The target is a DUF1801 domain-containing protein from Litorilituus sediminis.

Target sequence: MDSKVQEVINLYPKEIAQRLYQVRTLIYATAQEHNIGAITETLKWGEPSYISPVGSTIRLGWKKQTPDNYYVYFHCKTSIIETIKEVYGEKFSYQGNRALVFNINQTLNNATLAHCLSLSLKYKK

Starting minibinder: SSEEELEKILESLLQFLAVIFRIRDDKEARKEVIEIFAKMSIEELKIFIKLILEEMKDDDLDDDNRKEYEKILKLVKKALRRKEKREKRQ

Folding the sequences together gives this model.
Amino acid sequence: MDSKVQEVINLYPKEIAQRLYQVRTLIYATAQEHNIGAITETLKWGEPSYISPVGSTIRLGWKKQTPDNYYVYFHCKTSIIETIKEVYGEKFSYQGNRALVFNINQTLNNATLAHCLSLSLKYKK
Amino acid sequence: SSEEELEKILESLLQFLAVIFRIRDDKEARKEVIEIFAKMSIEELKIFIKLILEEMKDDDLDDDNRKEYEKILKLVKKALRRKEKREKRQ
């Protein structure tokens, strides 16, 4: 695990940090399942960022204004959020055309989230 | 090279400053960031400004992060002007 990414996540509320670690684990598991290759973990704009060698980057976030929420960001120029809305609709919450929004009081569905992550990790063009 | 190492250090600092504004009260964040910039050399401040501007050219930059980077950019430019003024008087 990148030490600077770990430092950032650990500055967030404990329950948020735990959920971001769960999403991180799922990113790597999804990449392995789809034979994506080595994911590069870094910070972008102070946020954990997961760069796919063949697809689009995933970022993880938190905002102090909504302390019980955490975010999975996809690149704003992809059609990933549009596709997720078509497949899953209200099963997810969204912010604009780039983010999935999660609340720590809601159970994380690993199977559906893994599918969404794969859309980004394999995103062509 | 030592310049590449300096740029990596300053890039890491930029990531850290973005985190400070995200997690702390704006007044406290500004105070801490101002103190950090006061300790930097003119050369370091100039490189830092260039790094911020490059980061702000990214077309995936969202509004929240853009606002944070604009705050940082304003503070570092002020610090540079103050430091240049002081060194000219010496």
């Amino acid at each position: 695990m990148d030490s600077k990414v770990q430092e950032v996540i650990n500055l967030y509320p404990k329950e948020i940090a735990q959920r971001l670690y769960q999403v991180r684990t799922l990113i790597y598991a999804t990449a392995q399942e789809h034979n994506i290759g080595a994911i590069t973990e870094t910070l972008k704009w102070g946020e954990p960022s997961y760069i796919s060698p063949v697809g689009s980057t995933i970022r993880l976030g938190w905002k102090k204004q909504t302390p019980d929420n955490y975010y999975v960001y996809f690149h704003c120029k992809t059609s990933i959020i549009e596709t997720i809305k078509e497949v899953y609709g209200e099963k997810f919450s969204y912010q604009g055309n780039r983010a999935l929004v999660f609340n720590i009081n809601q159970t994380l569905n690993n199977a559906t989230l893994a599918h969404c992550l794969s859309l980004s990790l394999k995103y062509k063009k | 090279s030592s310049e590449e190492e300096l740029e990596k250090i300053l890039e890491s600092l930029l990531q850290f400053l973005a985190v400070i504004f995200r997690i702390r009260d704006d007044k406290e964040a500004r105070k801490e960031v101002i103190e950090i910039f006061a300790k930097m050399s003119i050369e370091e401040l100039k490189i830092f400004i260039k790094l911020i501007l490059e980061e702000m050219k990214d077309d995936d930059l969202d509004d929240d992060n853009r606002k944070e980077y604009e705050k940082i950019l304003k503070l570092v430019k002020k610090a540079l002007r103050r430091k240049e003024k002081r060194e000219k008087r010496q």

All structures and shifts in binding described here are computed predictions, and none has been checked by experiment.

What does S12D+R24K do to the starting binder? S12, in its first helix, hydrogen-bonds to target K4, while R24, in the following loop, bonds to target K64 through its backbone.

Prediction: Affinity is expected to stay about the same, so the starting design remains the incumbent. D12 forms a salt bridge with K4 to no evident benefit, and K24 keeps the backbone bond, which needs no particular side chain.

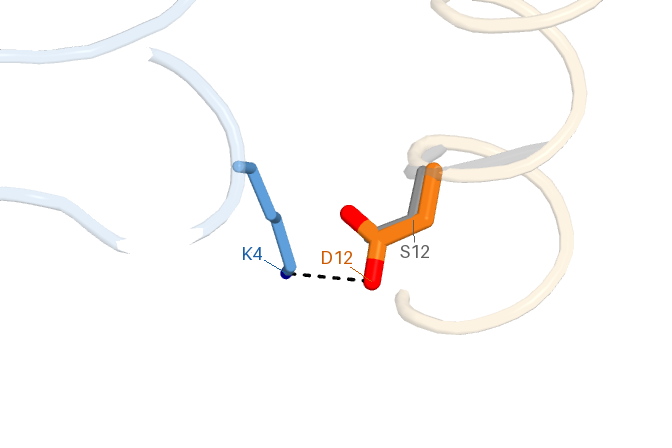
S12D beside target K4, with the old side chain in gray, the new one in orange and the target in blue. Throughout, dashed lines are the polar contacts of just the one model drawn; the text goes by what most predictions agree on, which may be fewer bonds.

What about V19A+R22I, further along that helix? V19 rests on target V8 and G46. R22 lies against target Y12 and E47 and hydrogen-bonds to the backbone of W45 and G46.

Prediction: Predicted affinity increases, and this mutant becomes the incumbent. A19 keeps valine's contacts, while I22 retains only E47. Binder D62 no longer sits close to the like-charged target E47. Less crowding or less repulsion may outweigh the lost polar bonds, though neither change can be credited alone.

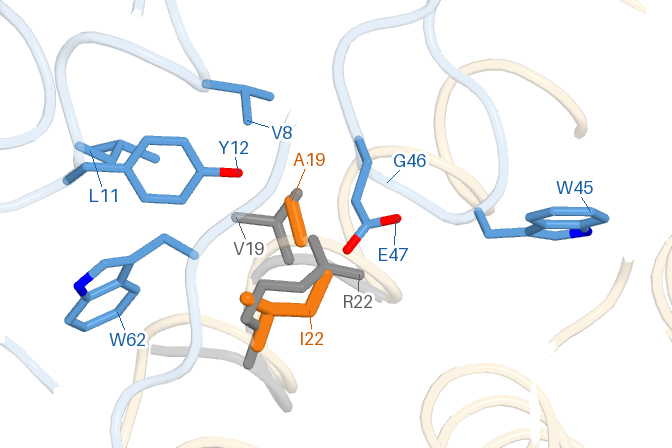
V19A+R22I among target V8, Y12, W45, G46 and E47.

How does D59E+L61R fare? In the loop between the binder's third and fourth helices, D59 touches target K77 and L61 leans on target W45.

Prediction: The pair is predicted to impair binding. E59 gains a salt bridge to K77, but R61 leaves W45, as does binder D60. An added charge pair seems a poor trade for packing around the tryptophan.

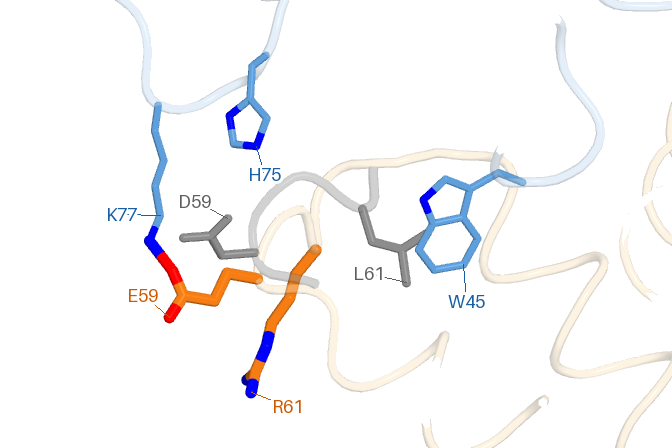
D59E+L61R with target W45, H75 and K77.

What happens with E55V+N65Y? E55, in the third helix, grazes target K44 and W45. N65, in the fourth, touches W45 and hydrogen-bonds to target E47.

Prediction: Predicted affinity decreases sharply. Y65 keeps both partners and adds a bond to target Y73, but binder D60 and D62 lose their salt bridges to target R59. The larger ring may displace the neighboring loop.

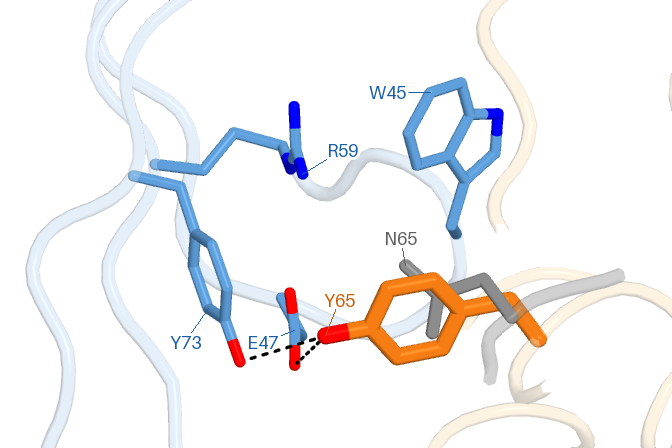
N65Y near target W45, E47, R59 and Y73.

And F21D+N65H? The backbone of F21, in the first helix, bonds to target K64, while N65 meets target W45 and E47.

Prediction: The predicted effect is strongly negative. H65 preserves asparagine's partners, whereas D21 loses hold of the target. Perhaps replacing a hydrophobic ring with a charge unsettles the end of the helix.

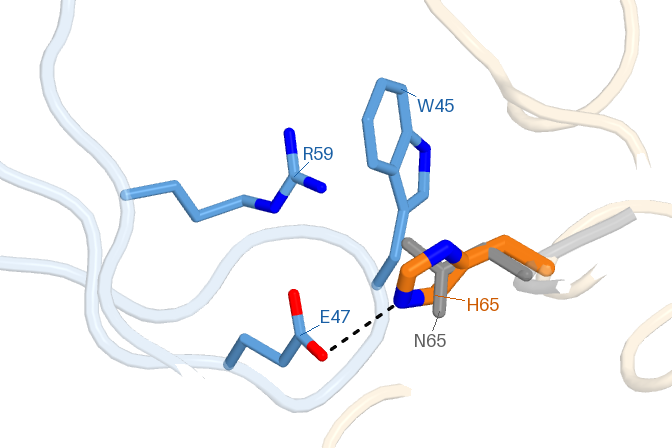
N65H beside target W45, E47 and R59.

Does I22V+D62E make a difference? I22 sits against target E47, and the loop residue D62 pairs with target R59 and touches R98.

Prediction: These changes are expected to reduce affinity. V22 loses E47, and E62 abandons the arginines for target Y73. Each swap preserves chemical character, so side-chain length probably matters.

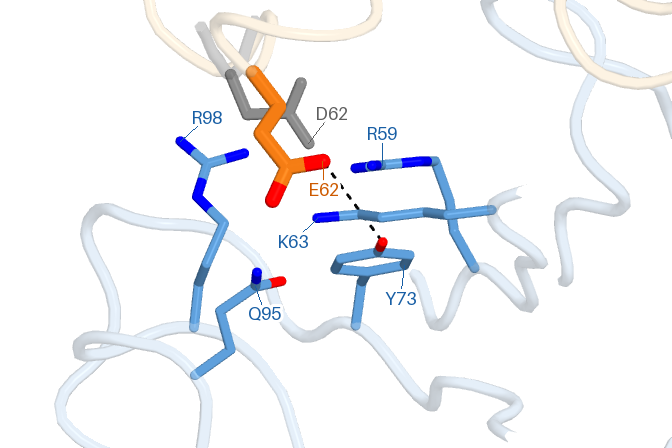
D62E among target R59, K63, Y73, Q95 and R98.

What follows from S12L+D59K? S12 hydrogen-bonds to target K4, and D59 rests against target K77.

Prediction: Predicted affinity decreases. L12 finds no lasting partner, and K59 only brushes target C76. Leucine cannot replace serine's hydrogen bond, and lysine may be repelled by K77.

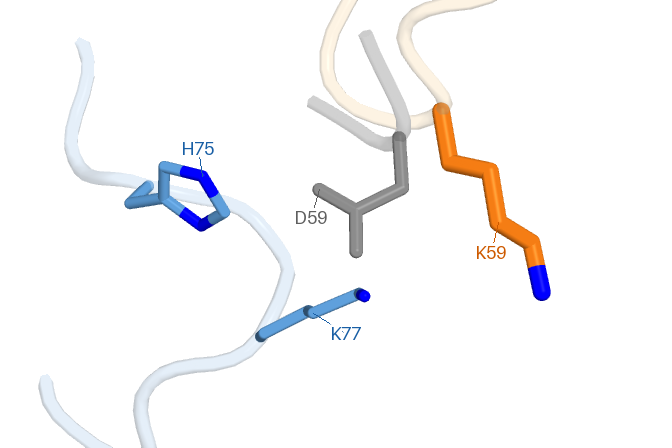
D59K next to target H75 and K77.

How about I23A+D62P? I23 ends the first helix against target L11 and Y12, while D62 engages target R59 and R98.

Prediction: This mutant is expected to enhance affinity and becomes the incumbent. A23 keeps isoleucine's partners with less bulk. P62 gives up the salt bridge but lies against target W45 and R98, and binder D60 gains a hydrogen bond to target H75. Proline may steady the loop, or alanine may let the helix sit more comfortably.

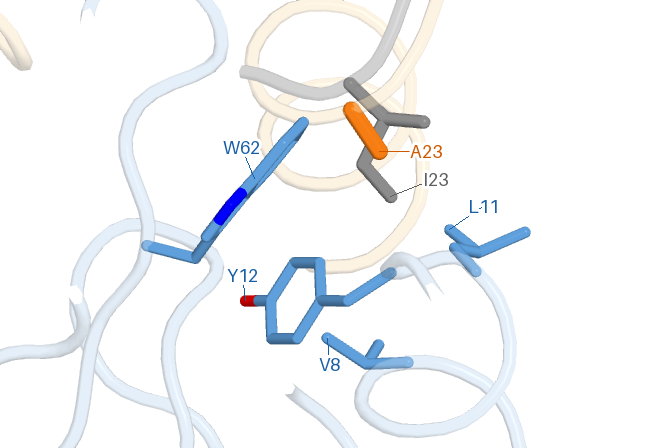
I23A with target V8, L11, Y12 and W62.

What does S12Q+A23W bring? S12 now only skims target K4, and A23 nestles against target L11 and Y12.

Prediction: It is predicted to impair binding severely. Q12 remains marginal. W23 touches L11 and bonds to its backbone but loses Y12, and binder D60 loses its links to target H75 and K77. Tryptophan is probably too large to fit without shifting the binder.

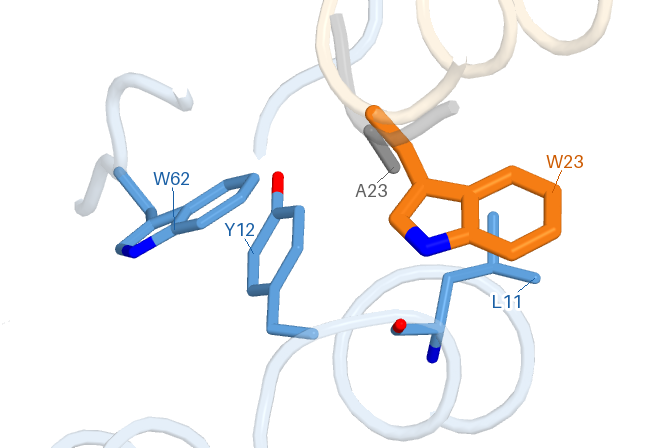
A23W beside target L11, Y12 and W62.

Where does A19M+D58T lead? A19 contacts target V8 and G46, and D58, in the loop, forms a salt bridge with target K44.

Prediction: Predicted affinity decreases steeply. M19 touches V8 and reaches target L11 but leaves G46, while T58 has no stable partner. Methionine may prop the helix away from the target, with the lost charge pair possibly adding to the cost.

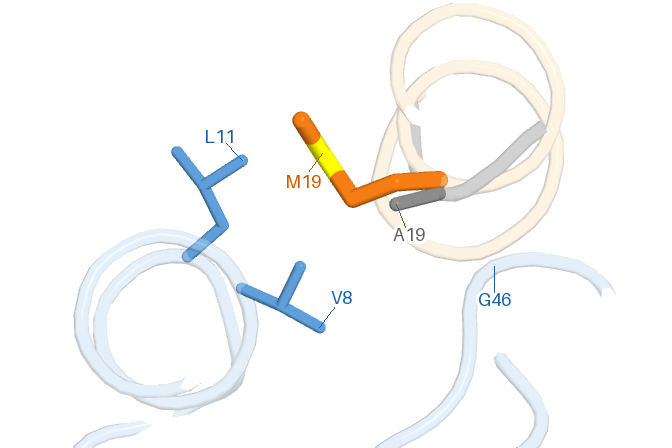
A19M facing target V8, L11 and G46.

What of A19G+L61M? A19 offers its methyl group to target V8 and G46, and L61 lies on target W45.

Prediction: The predicted effect is roughly neutral, and the incumbent stays. G19 makes only glancing contact, while M61 holds on to W45. New packing by binder Q15 and F16 may compensate for the missing methyl.

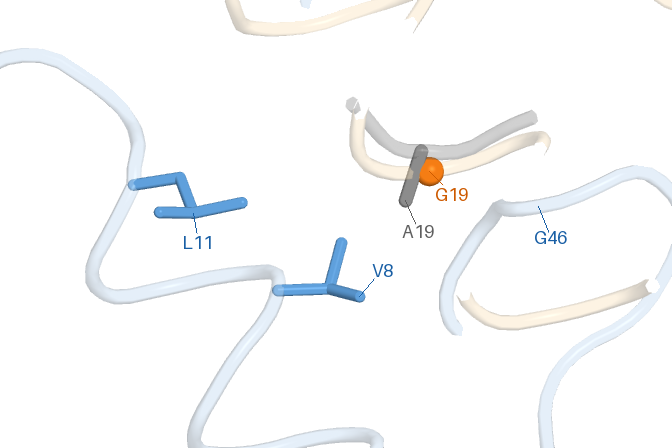
A19G facing target V8, L11 and G46.

How does D60E+Y69A turn out? D60 fits among target W45, C76 and K77, pairs with that lysine's charge, and hydrogen-bonds to H75 and, through its backbone, R98. Y69, in the fourth helix, touches W45.

Prediction: The pair is expected to reduce affinity greatly. E60 keeps only H75 and R98. A69 still touches W45, but binder P62 no longer does. Either the longer acid or the missing ring could disturb the fit around the tryptophan.

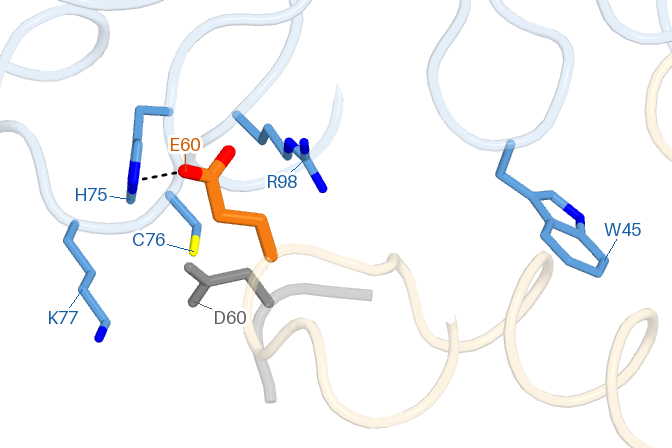
D60E among target W45, H75, C76, K77 and R98.

What happens with Q15F+A19M? In the first helix, Q15 rests on target L43 and hydrogen-bonds to the backbone of W45 and G46, while A19 meets target V8 and G46.

Prediction: The predicted effect is strongly negative. The mutant cannot be placed reliably on the target, so its contacts are unknown. Phenylalanine cannot make glutamine's hydrogen bonds, but A19M already appeared in another steep predicted loss and may share the blame.

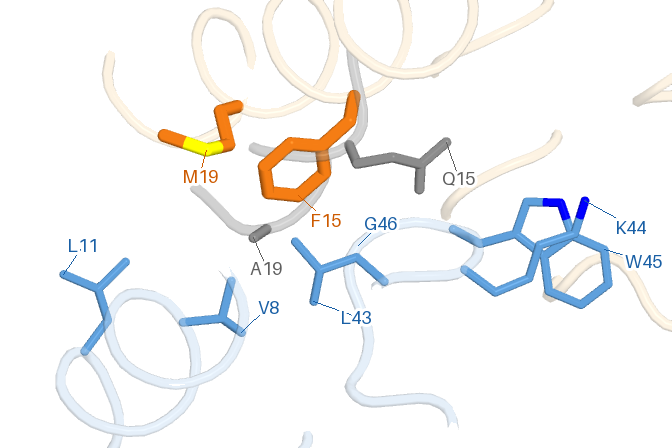
Q15F+A19M with target V8, L11, L43, K44, W45 and G46.

And A18R+Y69F? A18, in the first helix, lies at the fringe of target W45 and G46, and Y69 presses against W45.

Prediction: Predicted affinity decreases by a wide margin. R18 now contacts W45 and G46, and F69 stays on W45, but binder I22 loses G46 and binder D64 loses its salt bridge to target K63. Arginine may act as a wedge, although the missing tyrosine hydroxyl could also matter.

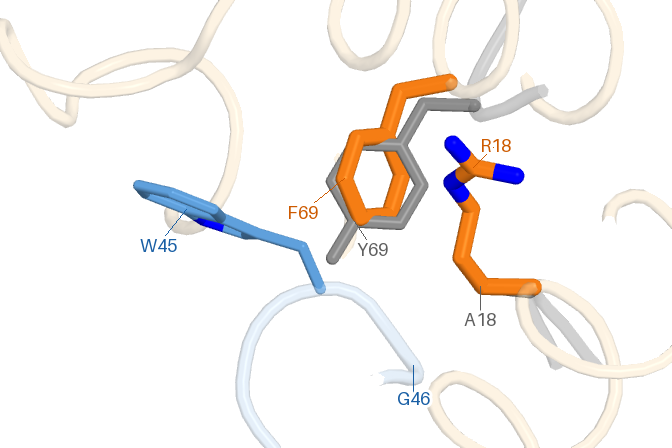
A18R+Y69F around target W45 and G46.

What does L61I+N65Y do? Both original residues touch target W45, and N65 now also hydrogen-bonds to its backbone.

Prediction: The changes are predicted to impair binding. Both new residues still contact W45, but Y65 bonds to target E47 in place of the backbone. Tyrosine's bulk or isoleucine's branching may fit less well.

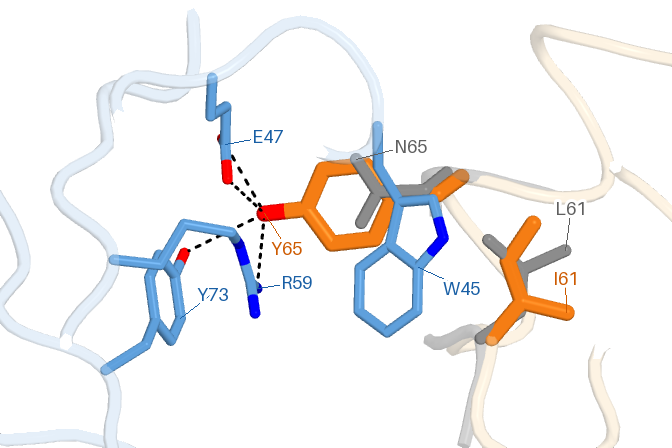
L61I+N65Y near target W45, E47, R59 and Y73.

How does L61M+N65H compare with the incumbent? It replaces the same leucine and asparagine on target W45.

Prediction: Predicted affinity is essentially unchanged, and the mutant is not kept. M61 stays on W45, and H65, like tyrosine, trades the backbone bond for target E47. That trade therefore seems tolerable, which also casts suspicion on F21D in the earlier histidine mutant.

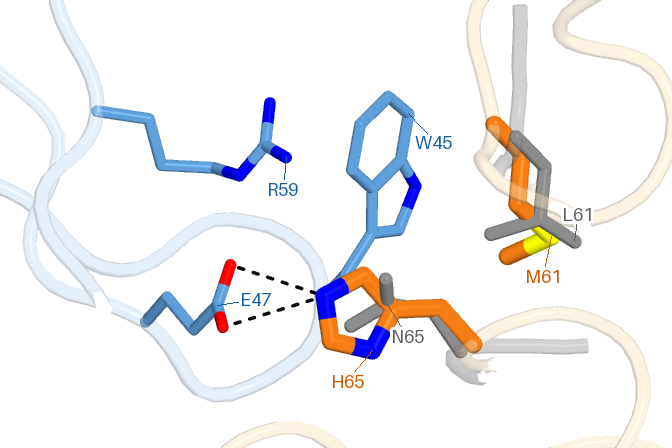
L61M+N65H beside target W45, E47 and R59.

What about F16N+N65Y? F16, in the first helix, lies against target E7, and N65 holds target W45.

Prediction: A large decrease in affinity is predicted. N16 loses touch with the target, while Y65 again meets W45 and target E47. The drop exceeds that of L61I+N65Y, hinting that the phenylalanine supplies useful packing or supports its helix.

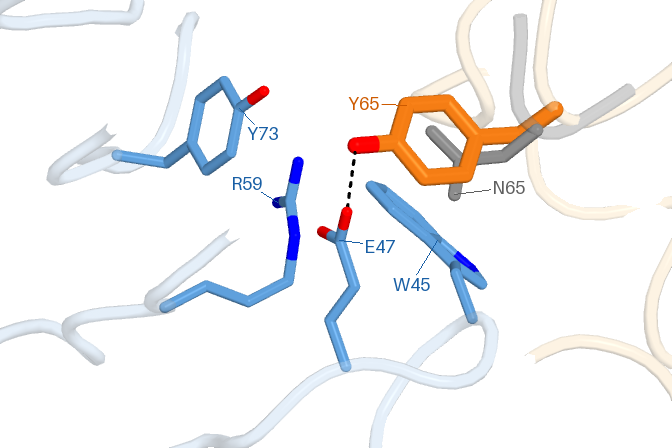
N65Y with target W45, E47, R59 and Y73.

What comes of D26A+D60L? D26, in the second helix, forms a salt bridge with target K64. D60 forms one with target K77 and also contacts W45, H75, C76 and R98.

Prediction: Little difference in affinity is expected, so the incumbent stands. Both salt bridges disappear, but L60 fits against W45, H75 and K77 and keeps its backbone bond to R98. Leucine resembles aspartate in outline, so shape may count for more than charge here.

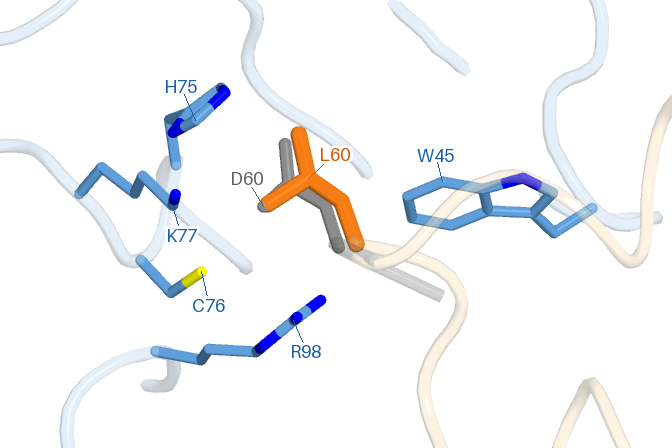
D60L among target W45, H75, C76, K77 and R98.

How does A19N+F21W fare? A19 sits on target V8 and G46, and the backbone of F21 bonds to target K64.

Prediction: The pair is expected to reduce affinity sharply. N19 adds hydrogen bonds to target Y12 and the G46 backbone, but W21 disengages, binder I22 leaves target G46 and E47, and binder A23 leaves target L11. The extra bulk probably costs more in packing than the new bonds return.

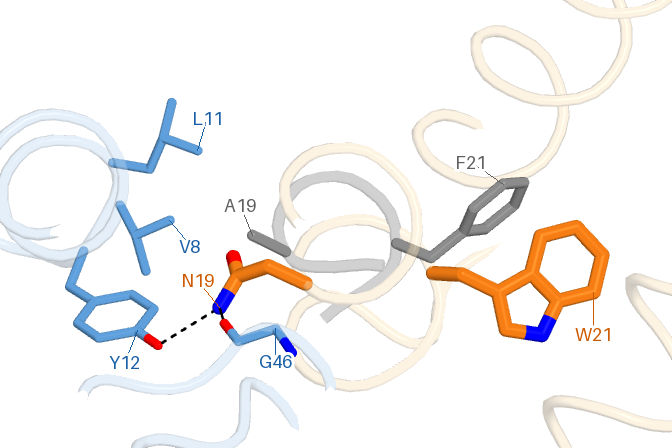
A19N+F21W with target V8, L11, Y12 and G46.

The best design overall carries V19A+R22I+I23A+D62P. It is predicted to bind better than the starting design, and its interface is modelled with confidence.

Final minibinder: SSEEELEKILESLLQFLAAIFIARDDKEARKEVIEIFAKMSIEELKIFIKLILEEMKDDDLPDDNRKEYEKILKLVKKALRRKEKREKRQ

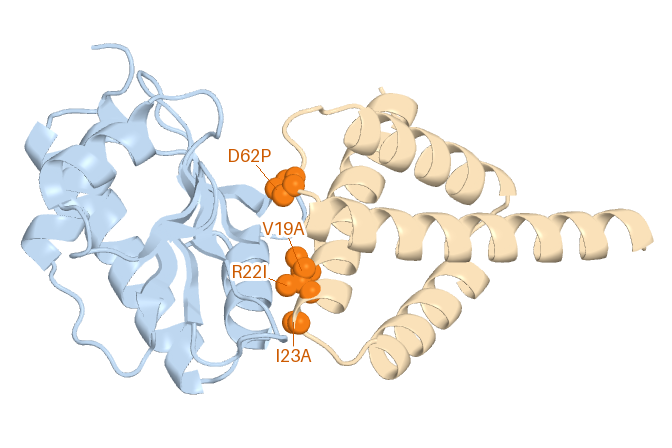
The whole final complex, with the target in pale blue, the binder in pale orange and the changed side chains as orange spheres.

The predictions favor a binder whose first helix lies close against target V8, L11, Y12 and G46. That means small residues at binder positions 18, 19 and 23, with alanine suiting each and glycine tolerated at 19, and isoleucine at 22 to reach target E47. They also favor keeping binder Q15 for its bonds to the target backbone, along with F16 and F21.

The other preference is for snug packing around target W45, supplied by binder D60, L61, P62, N65 and Y69. Leucine appears acceptable at 60, methionine at 61 and histidine at 65. Since every mutant pairs changes, these single-position preferences are inferences. On the binder, the predictions argue against bulk at 18, 19 or 23, positive charge at 59 or 61, a longer acid at 60 or 62, and tyrosine at 65. Close fit appears to matter more to this target than an extra salt bridge or hydrogen bond.